# Tuning a minibinder against a staphylococcal CBS domain protein

The target is a CBS domain-containing protein from Staphylococcus, and the sequence used here may cover just one domain of it.

Target sequence: MVQLKDYLTREIVTSDVEENLTSIAQKMAETAVGFLPILQHTNYVGVITDRDIVVKGLANNQTKAGDIMTTNIVTANSEMTIKEATSLMKEHRIYRLLVVDDHKIQGIVTLGDLGVENATQLIGQTVSEISEEQDNN

The binding site is built from two helical stretches of the target, L21 to T31 and D50 to A59, together with the loop residues A32, V33, G34 and N61. Much of this surface is small or aliphatic, with a charged patch at D50 and R51. The binder was an 81-residue miniprotein that met the site with its first and fourth helices.

Starting binder: MSREFKRRFYELLVKLLEAKDSGDEKKIDEVYEEAVDLLVDFLKEIGADSNAIEMAKEFLKRLQNDPAKILSFIFDVMKSN

Here is the predicted structure of the unmutated complex.
Amino acid sequence: MVQLKDYLTREIVTSDVEENLTSIAQKMAETAVGFLPILQHTNYVGVITDRDIVVKGLANNQTKAGDIMTTNIVTANSEMTIKEATSLMKEHRIYRLLVVDDHKIQGIVTLGDLGVENATQLIGQTVSEISEEQDNN
Amino acid sequence: MSREFKRRFYELLVKLLEAKDSGDEKKIDEVYEEAVDLLVDFLKEIGADSNAIEMAKEFLKRLQNDPAKILSFIFDVMKSN
């Protein structure tokens, strides 16, 4: 049984709930990652994506992470298995999964991270289904 | 979308956010010009022909008064490829 905690990317750029969107976009530019967890008093409270800034921030002249963050995203816990995580990503059509225990961020996993490890049959099926959706786009 | 095109897009997003904060219409015009360059460079990278590139540029012209829609369009194009 292979658990997510063995596959986490633990170095994660985060932002505070009071941080302005310009600062957040700057972090996205520096890391080339359009996904930032948002913290309040060290607790995970939400996520901001590049899409959130474009669709919500620019359109509504919002300036703070807390104004536009998504608070109800799919997350995993560190004890979740790779099979469970890939099934969850497949169900929700996502490529990146935040791992949270007791409101504390443990790390992030991606389909790429899982594809390097020996869970190939389930991961291969998940990638094929996601690719079919993008082709229909 | 490559890390380089992501960085260019996010840098453009920063410039737009800063231009909106300052009310600097000249900087907003600069964002438009850079957005066109980014889109054209990306479309060339993925092998789009000149007709597809021209259609995309014409679509951006129709969005010229709405920089949020311009960046959203480019975002959607880059994420779909």
């Amino acid at each position: 049984m292979v658990q997510l905690k063995d596959y986490l990317t633990r170095e994660i750029v985060t932002s505070d709930v009071e941080e302005n969107l310009t600062s957040i976009a700057q972090k996205m530019a520096e890391t080339a990652v359009g996904f930032l967890p948002i913290l309040q008093h060290t607790n995970y409270v939400g996520v901001i994506t590049d899409r959130d800034i474009v669709v919500k921030g620019l359109a509504n002249n919002q300036t703070k992470a807390g104004d536009i963050m998504t608070t109800n995203i799919v997350t995993a816990n560190s004890e979740m298995t790779i099979k469970e995580a890939t099934s969850l990503m497949k169900e929700h059509r996502i490529y990146r999964l935040l791992v949270v225990d007791d409101h504390k961020i443990q790390g992030i996993v991606t389909l790429g991270d899982l594809g390097v490890e020996n869970a190939t049959q389930l991961i291969g099926q998940t990638v094929s289904e996601i690719s079919e959706e993008q082709d229909n786009n | 979308m490559s890390r380089e095109f992501k960085r260019r897009f996010y840098e453009l997003l920063v410039k737009l956010l800063e231009a909106k904060d300052s009310g600097d219409e000249k900087k907003i015009d600069e964002v438009y010009e850079e957005a066109v360059d980014l889109l054209v460079d990306f479309l060339k990278e993925i092998g789009a022909d000149s007709n597809a590139i021209e259609m995309a540029k014409e679509f951006l012209k129709r969005l010229q008064n709405d920089p949020a829609k311009i960046l959203s369009f480019i975002f959607d194009v880059m994420k779909s490829n």

Every structure and every verdict on binding below came from computation, not from measurement. Each step altered the binder and was compared with the best design so far.

## Helix 3 and the rim of the interface

The first step was I53→V, in helix 3 of the binder. This isoleucine, not to be confused with the target's own I53, had no consistent contact with the target. The variant ranked about level with the starting design and was not kept. Valine made no lasting contact either, so trimming a methyl group here apparently went unnoticed at the interface.

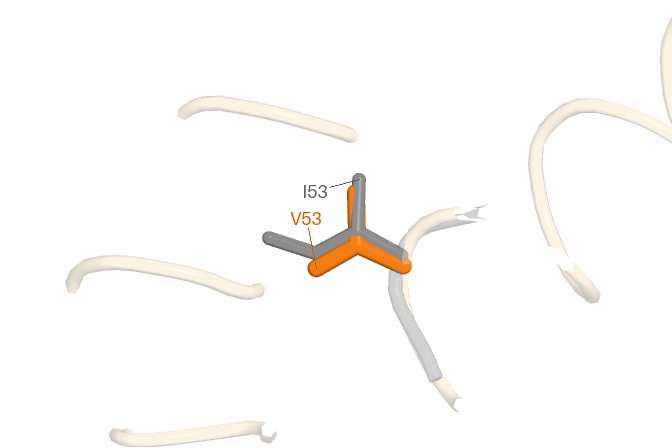
Binder change I53→V, with the old side chain in gray and the new one in orange; target residues, blue in these close-ups, are too distant to be drawn here. In every panel, a dashed line is a polar contact in that particular model; the text counts only contacts that most of the models share.

Next came R3→M, near the start of helix 1. The arginine had lain against target A32 and hydrogen-bonded to the backbone of target T31. Predicted affinity fell, and the arginine stayed. Methionine still rested on A32, but the hydrogen bond was gone. It can mimic the aliphatic stem of arginine but has no donor to offer a backbone carbonyl, which probably accounted for the loss.

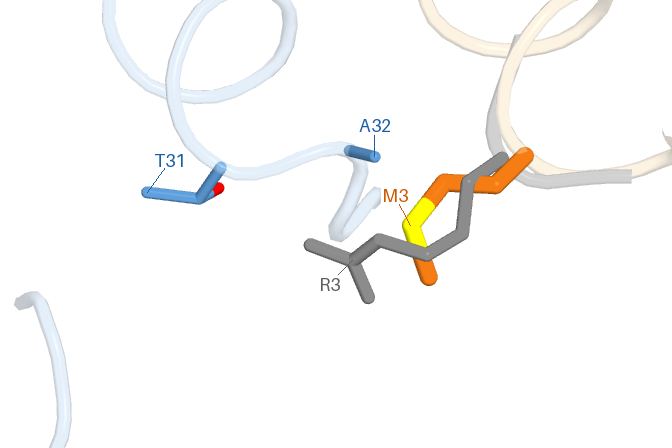
R3→M beside target T31 and A32.

K79→F replaced a helix 4 lysine that had formed a salt bridge with target D50. This variant outperformed the starting design in silico and became the best design so far. The phenylalanine only grazed D50, so the contacts did not explain the gain. An exposed salt bridge often contributes little once the cost of displacing water is paid, and this one was evidently dispensable in the model.

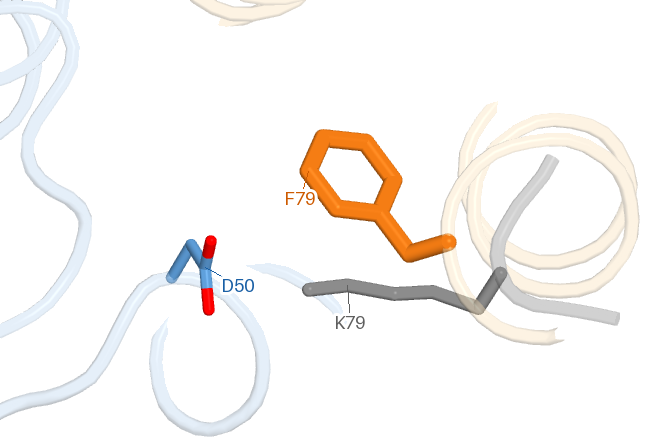
K79→F next to target D50.

D21→L changed a binder aspartate, toward the far end of helix 1, that had hydrogen-bonded to target T22. Predicted affinity hardly moved, and the change was dropped. Leucine merely brushed target T22 and T63. Either the hydrogen bond was worth little or this light contact made up for it.

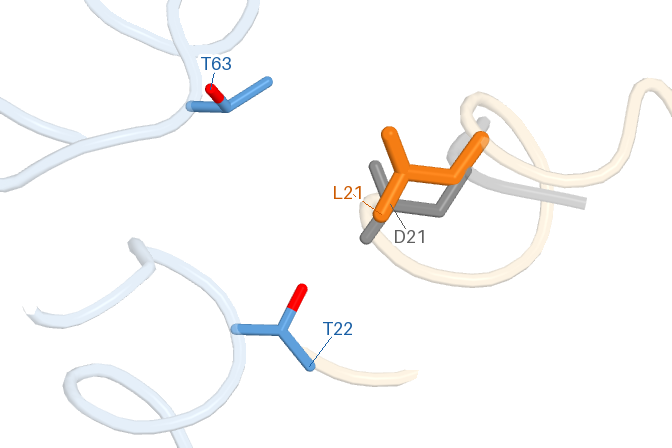
D21→L with target T22 and T63.

## The central face and its flanks

Step 5 combined Y10→W + L13→M + V14→L + L71→F. Binder Y10 had nestled against target M28, A29, A32 and D50, with a hydrogen bond to D50. L13 had covered target A25, I53, V54 and L58, V14 had met target A25 and Q26, and L71 in helix 4 had leaned on target L58.

The variant scored far below the best design so far and was discarded. It could not be placed on the target with confidence, so there were no new contacts to read. Three of the changes added bulk to an already packed face, and tryptophan lacks the hydroxyl of tyrosine. Crowding and the loss of the bond to D50 were both plausible causes, but no single change could be blamed.

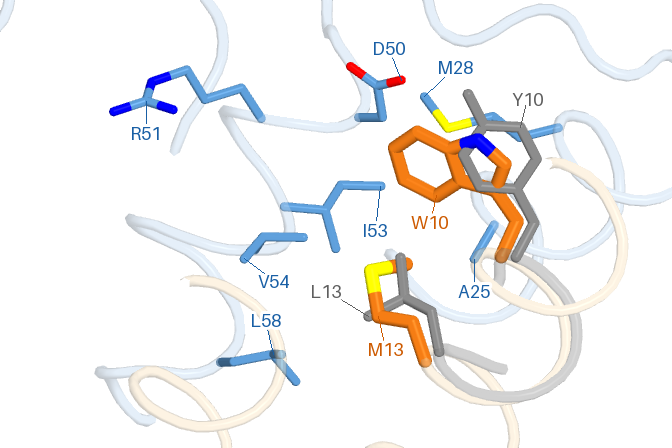
Y10→W and L13→M, with the variant superimposed on the earlier design's pose, among target A25, M28, D50, R51, I53, V54 and L58.

The following step was R3→E + L13→V + K20→M + S72→K. In the current model, binder R3 lay on target A32 and bonded to the backbone of target E30, while L13 sat on target A25, I53, V54 and L58. K20 donated a hydrogen bond to the backbone of target L58, and S72 in helix 4 scarcely reached target V54.

Together they ranked about the same as the best design so far, which was retained. The binder shifted on the target, and its D76 lost a salt bridge to target R51. E3 kept only the contact with A32, V13 just skimmed target A25 and I53, and M20 lightly touched target N61. K72, by contrast, settled against V54. Gains and losses may have cancelled.

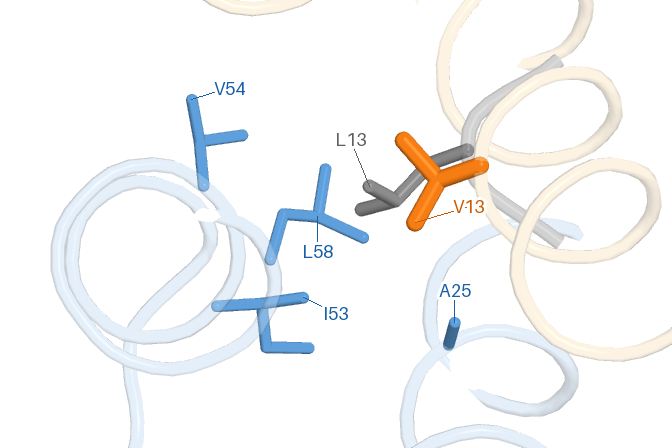
L13→V facing target A25, I53, V54 and L58.

D21→S returned to the binder aspartate that bonded to target T22. The variant scored neither clearly above nor below the best design so far and was set aside. Serine held no stable contact with the target. With no new packing to compensate, the result suggested that the hydrogen bond itself mattered little.

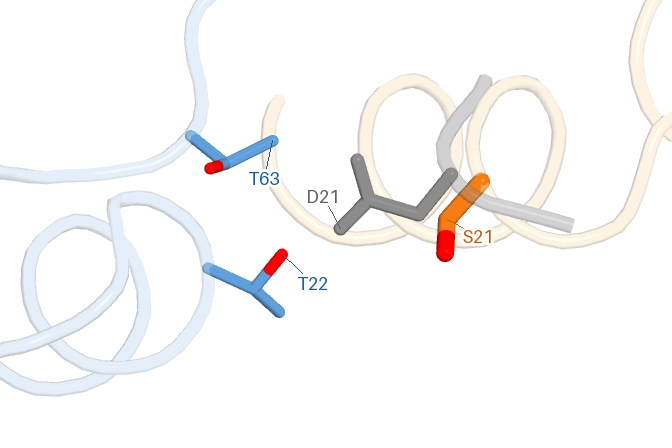
D21→S near target T22 and T63.

S72→K was then tried alone, replacing the serine that just reached target V54. It was predicted to boost binding and was carried forward alongside F79. The pose shifted again, and the lysine lay against V54. Its long hydrocarbon stem can cover a hydrophobic side chain while the charged tip stays in water, something serine is too short to do. In hindsight, this benefit may have masked a net cost from the other changes in step 6.

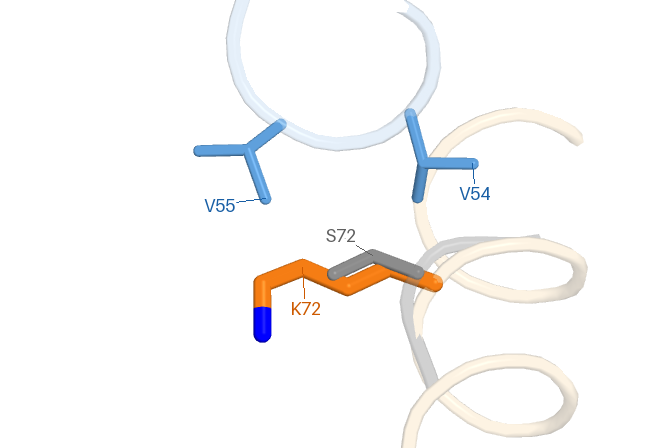
S72→K with target V54 and V55.

Step 9 was D21→Q, with the binder aspartate now only in glancing contact with target T22. Predicted affinity was essentially unchanged, so the aspartate remained. Glutamine touched T22 just as lightly. Hydrophobic, small polar and longer polar replacements had all behaved alike, as expected of a position on the periphery.

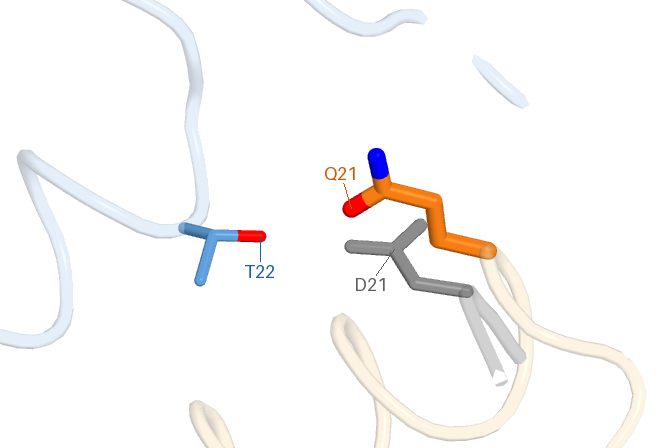
D21→Q beside target T22.

## Along helix 1 and across to helix 4

R3→L + Y10→V + E11→M + L17→F changed four positions along helix 1. Binder R3 had held the backbone of target T31 and touched target A32. Y10 had fitted against target M28, A29, A32, G34 and D50, hydrogen-bonding to D50. E11 had grazed target A29, and L17 had rested on target L21, T22 and L58.

Predicted affinity fell steeply, and none of the changes was kept. No reliable binding pose emerged. Valine can supply neither the ring nor the hydroxyl of tyrosine, leucine cannot bond as R3 did, and phenylalanine may have been too large at position 17. This step and step 5 both replaced Y10, which made it a suspect, although it was never changed alone.

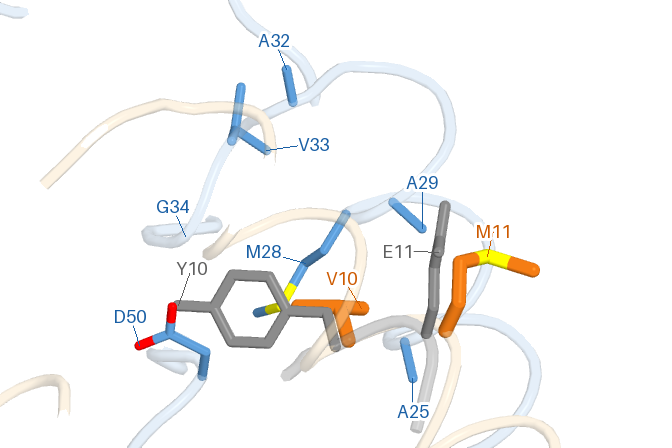
Y10→V and E11→M with target A25, M28, A29, A32, V33, G34 and D50.

Step 11 made E11→T + V14→A + L16→T + F73→Y. Binder E11 had been in slight contact with target A29, V14 had lain on target A25 and Q26, and L16 had met target L58. F73, in helix 4, had no persistent contact with the target.

This combination ranked higher, and all four changes joined the best design so far. T11 still grazed A29, A14 kept A25 but no longer reached Q26, T16 remained against L58, and Y73 stayed clear of the target. The unchanged binder L17 gained a contact with target I53. Smaller side chains may have let helix 1 seat more snugly, but the credit belonged to the set as a whole.

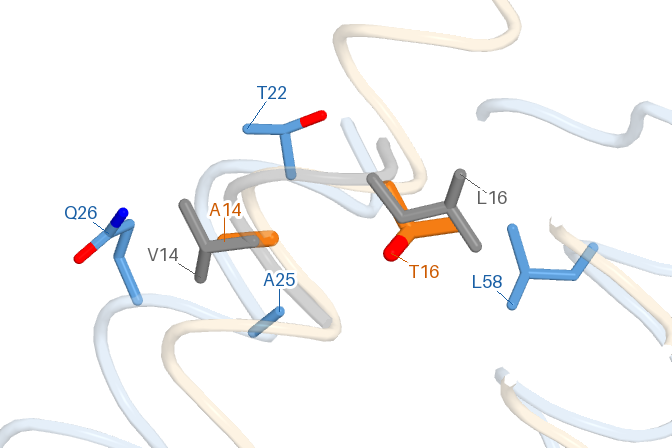
V14→A and L16→T with target T22, A25, Q26 and L58.

R7→I + E18→S + A68→Y + F79→H touched both binding helices. Binder R7 had skimmed target A29, E30 and A32, and E18 had rested on target T22. A68 had sat against target L58, while F79 had only brushed target D50.

The variant performed about as well in silico and was not adopted. I7 packed against A32, and Y68 spread over target V54, L58 and A59. However, S18 nearly lost T22, binder F75 came away from target V54, and H79 made no more of D50 than phenylalanine had. The tyrosine may simply have taken over surface that F75 had already covered.

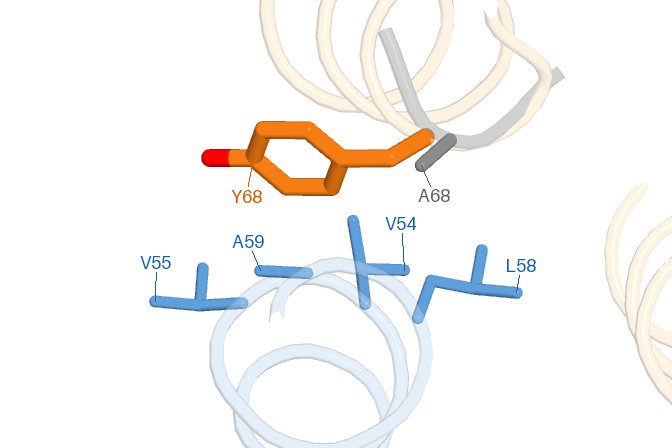
A68→Y against target V54, V55, L58 and A59.

A14→Q lengthened the binder residue that sat on target A25. It was predicted neither to boost nor to diminish binding appreciably, and alanine stayed. Glutamine kept A25 and regained target Q26. That contact thus seemed optional, and the tolerance of a longer side chain argued against small size at position 14 being the sole source of the gain in step 11.

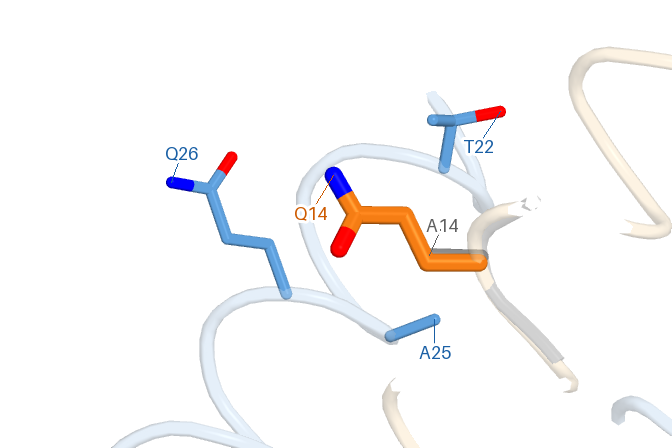
A14→Q with target T22, A25 and Q26.

L71→V shortened a helix 4 leucine that leaned on target L58. The ranking held steady, and leucine was retained. Valine still reached L58, so a smaller aliphatic side chain was apparently enough to do the same job.

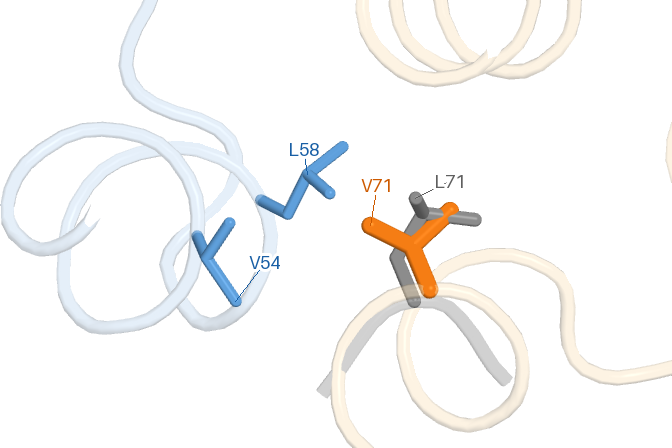
L71→V near target V54 and L58.

R7→E reversed the charge of a binder residue in loose contact with target A29, E30 and A32. The variant scored on a par with the best design so far and was left behind. Glutamate grazed A29 and A32, while binder R3 picked up a hydrogen bond to the backbone of E30. Despite the acidic target residue nearby, charge seemed to matter little at position 7, perhaps because it was exposed to water.

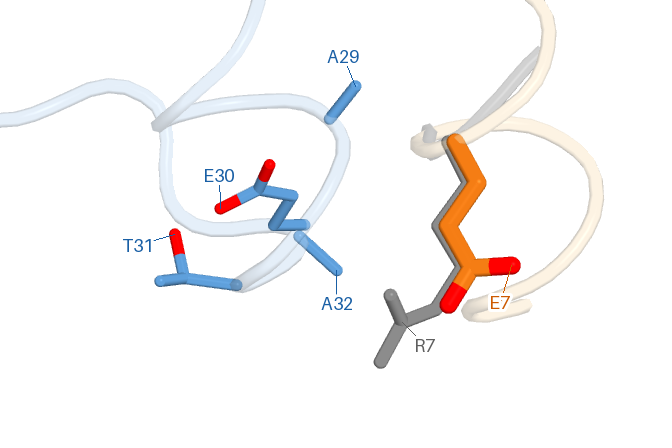
R7→E alongside target A29, E30, T31 and A32.

L13→I swapped in an isomer for the binder leucine that covered target A25, I53, V54 and L58. Predicted affinity stayed about where it was, and leucine was kept. Isoleucine held on to A25 and V54 but not the rest, and binder L17 also lost target I53. The thinner contacts did not explain the even result, though they cautioned against giving that L17 contact much weight in step 11.

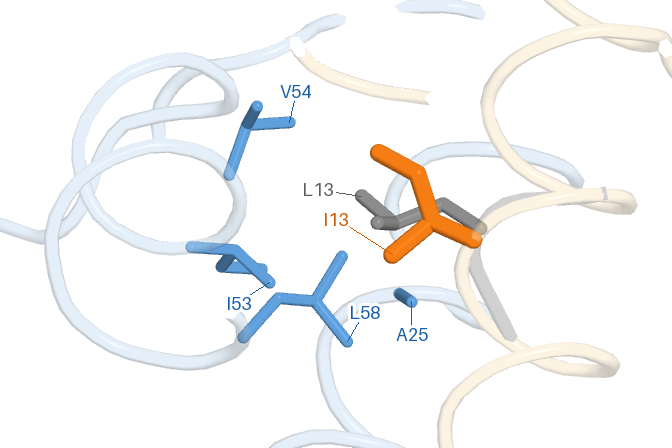
L13→I facing target A25, I53, V54 and L58.

## The whole interface

The best design overall came from step 11 and carried E11→T + V14→A + L16→T + S72→K + F73→Y + K79→F. It ranked far higher than the starting design, and its interface was predicted with confidence.

Final binder: MSREFKRRFYTLLAKTLEAKDSGDEKKIDEVYEEAVDLLVDFLKEIGADSNAIEMAKEFLKRLQNDPAKILKYIFDVMFSN

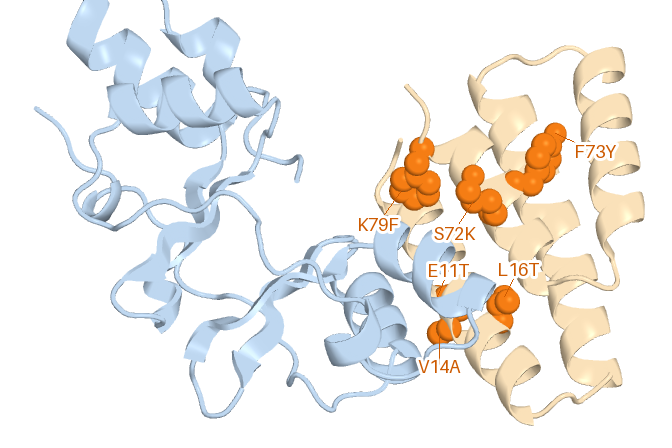
The final complex, with the target in pale blue, the binder in pale orange and the side chains that differ from the start as orange spheres.

The predictions favored a binder that laid a hydrophobic stripe across target A25, I53, V54 and L58, using F9, L13 and L17 from helix 1, with support from A68, L71 and F75 in helix 4. Modest aliphatic swaps were tolerated at binder positions 13 and 71. At position 72, lysine was preferred to serine, probably because its stem reached target V54 and V55.

Polar groups appeared most useful where they met the target's backbone or sat within packed surface. Binder Y10 lay against target M28, A29 and the A32 to G34 loop, bonding to the G34 backbone and to D50. R3 bonded to the backbone of target T31 and outranked methionine, while K20, never changed alone, bonded to the backbone of target L58 and to N61. Binder positions 7 and 21 were permissive, position 14 accepted alanine or glutamine, and position 79 did better with phenylalanine than with a salt-bridging lysine.

The predictions argued against removing the hydrogen-bond donor at binder position 3 and, most strongly, against replacing Y10 while adding bulk elsewhere on the central face.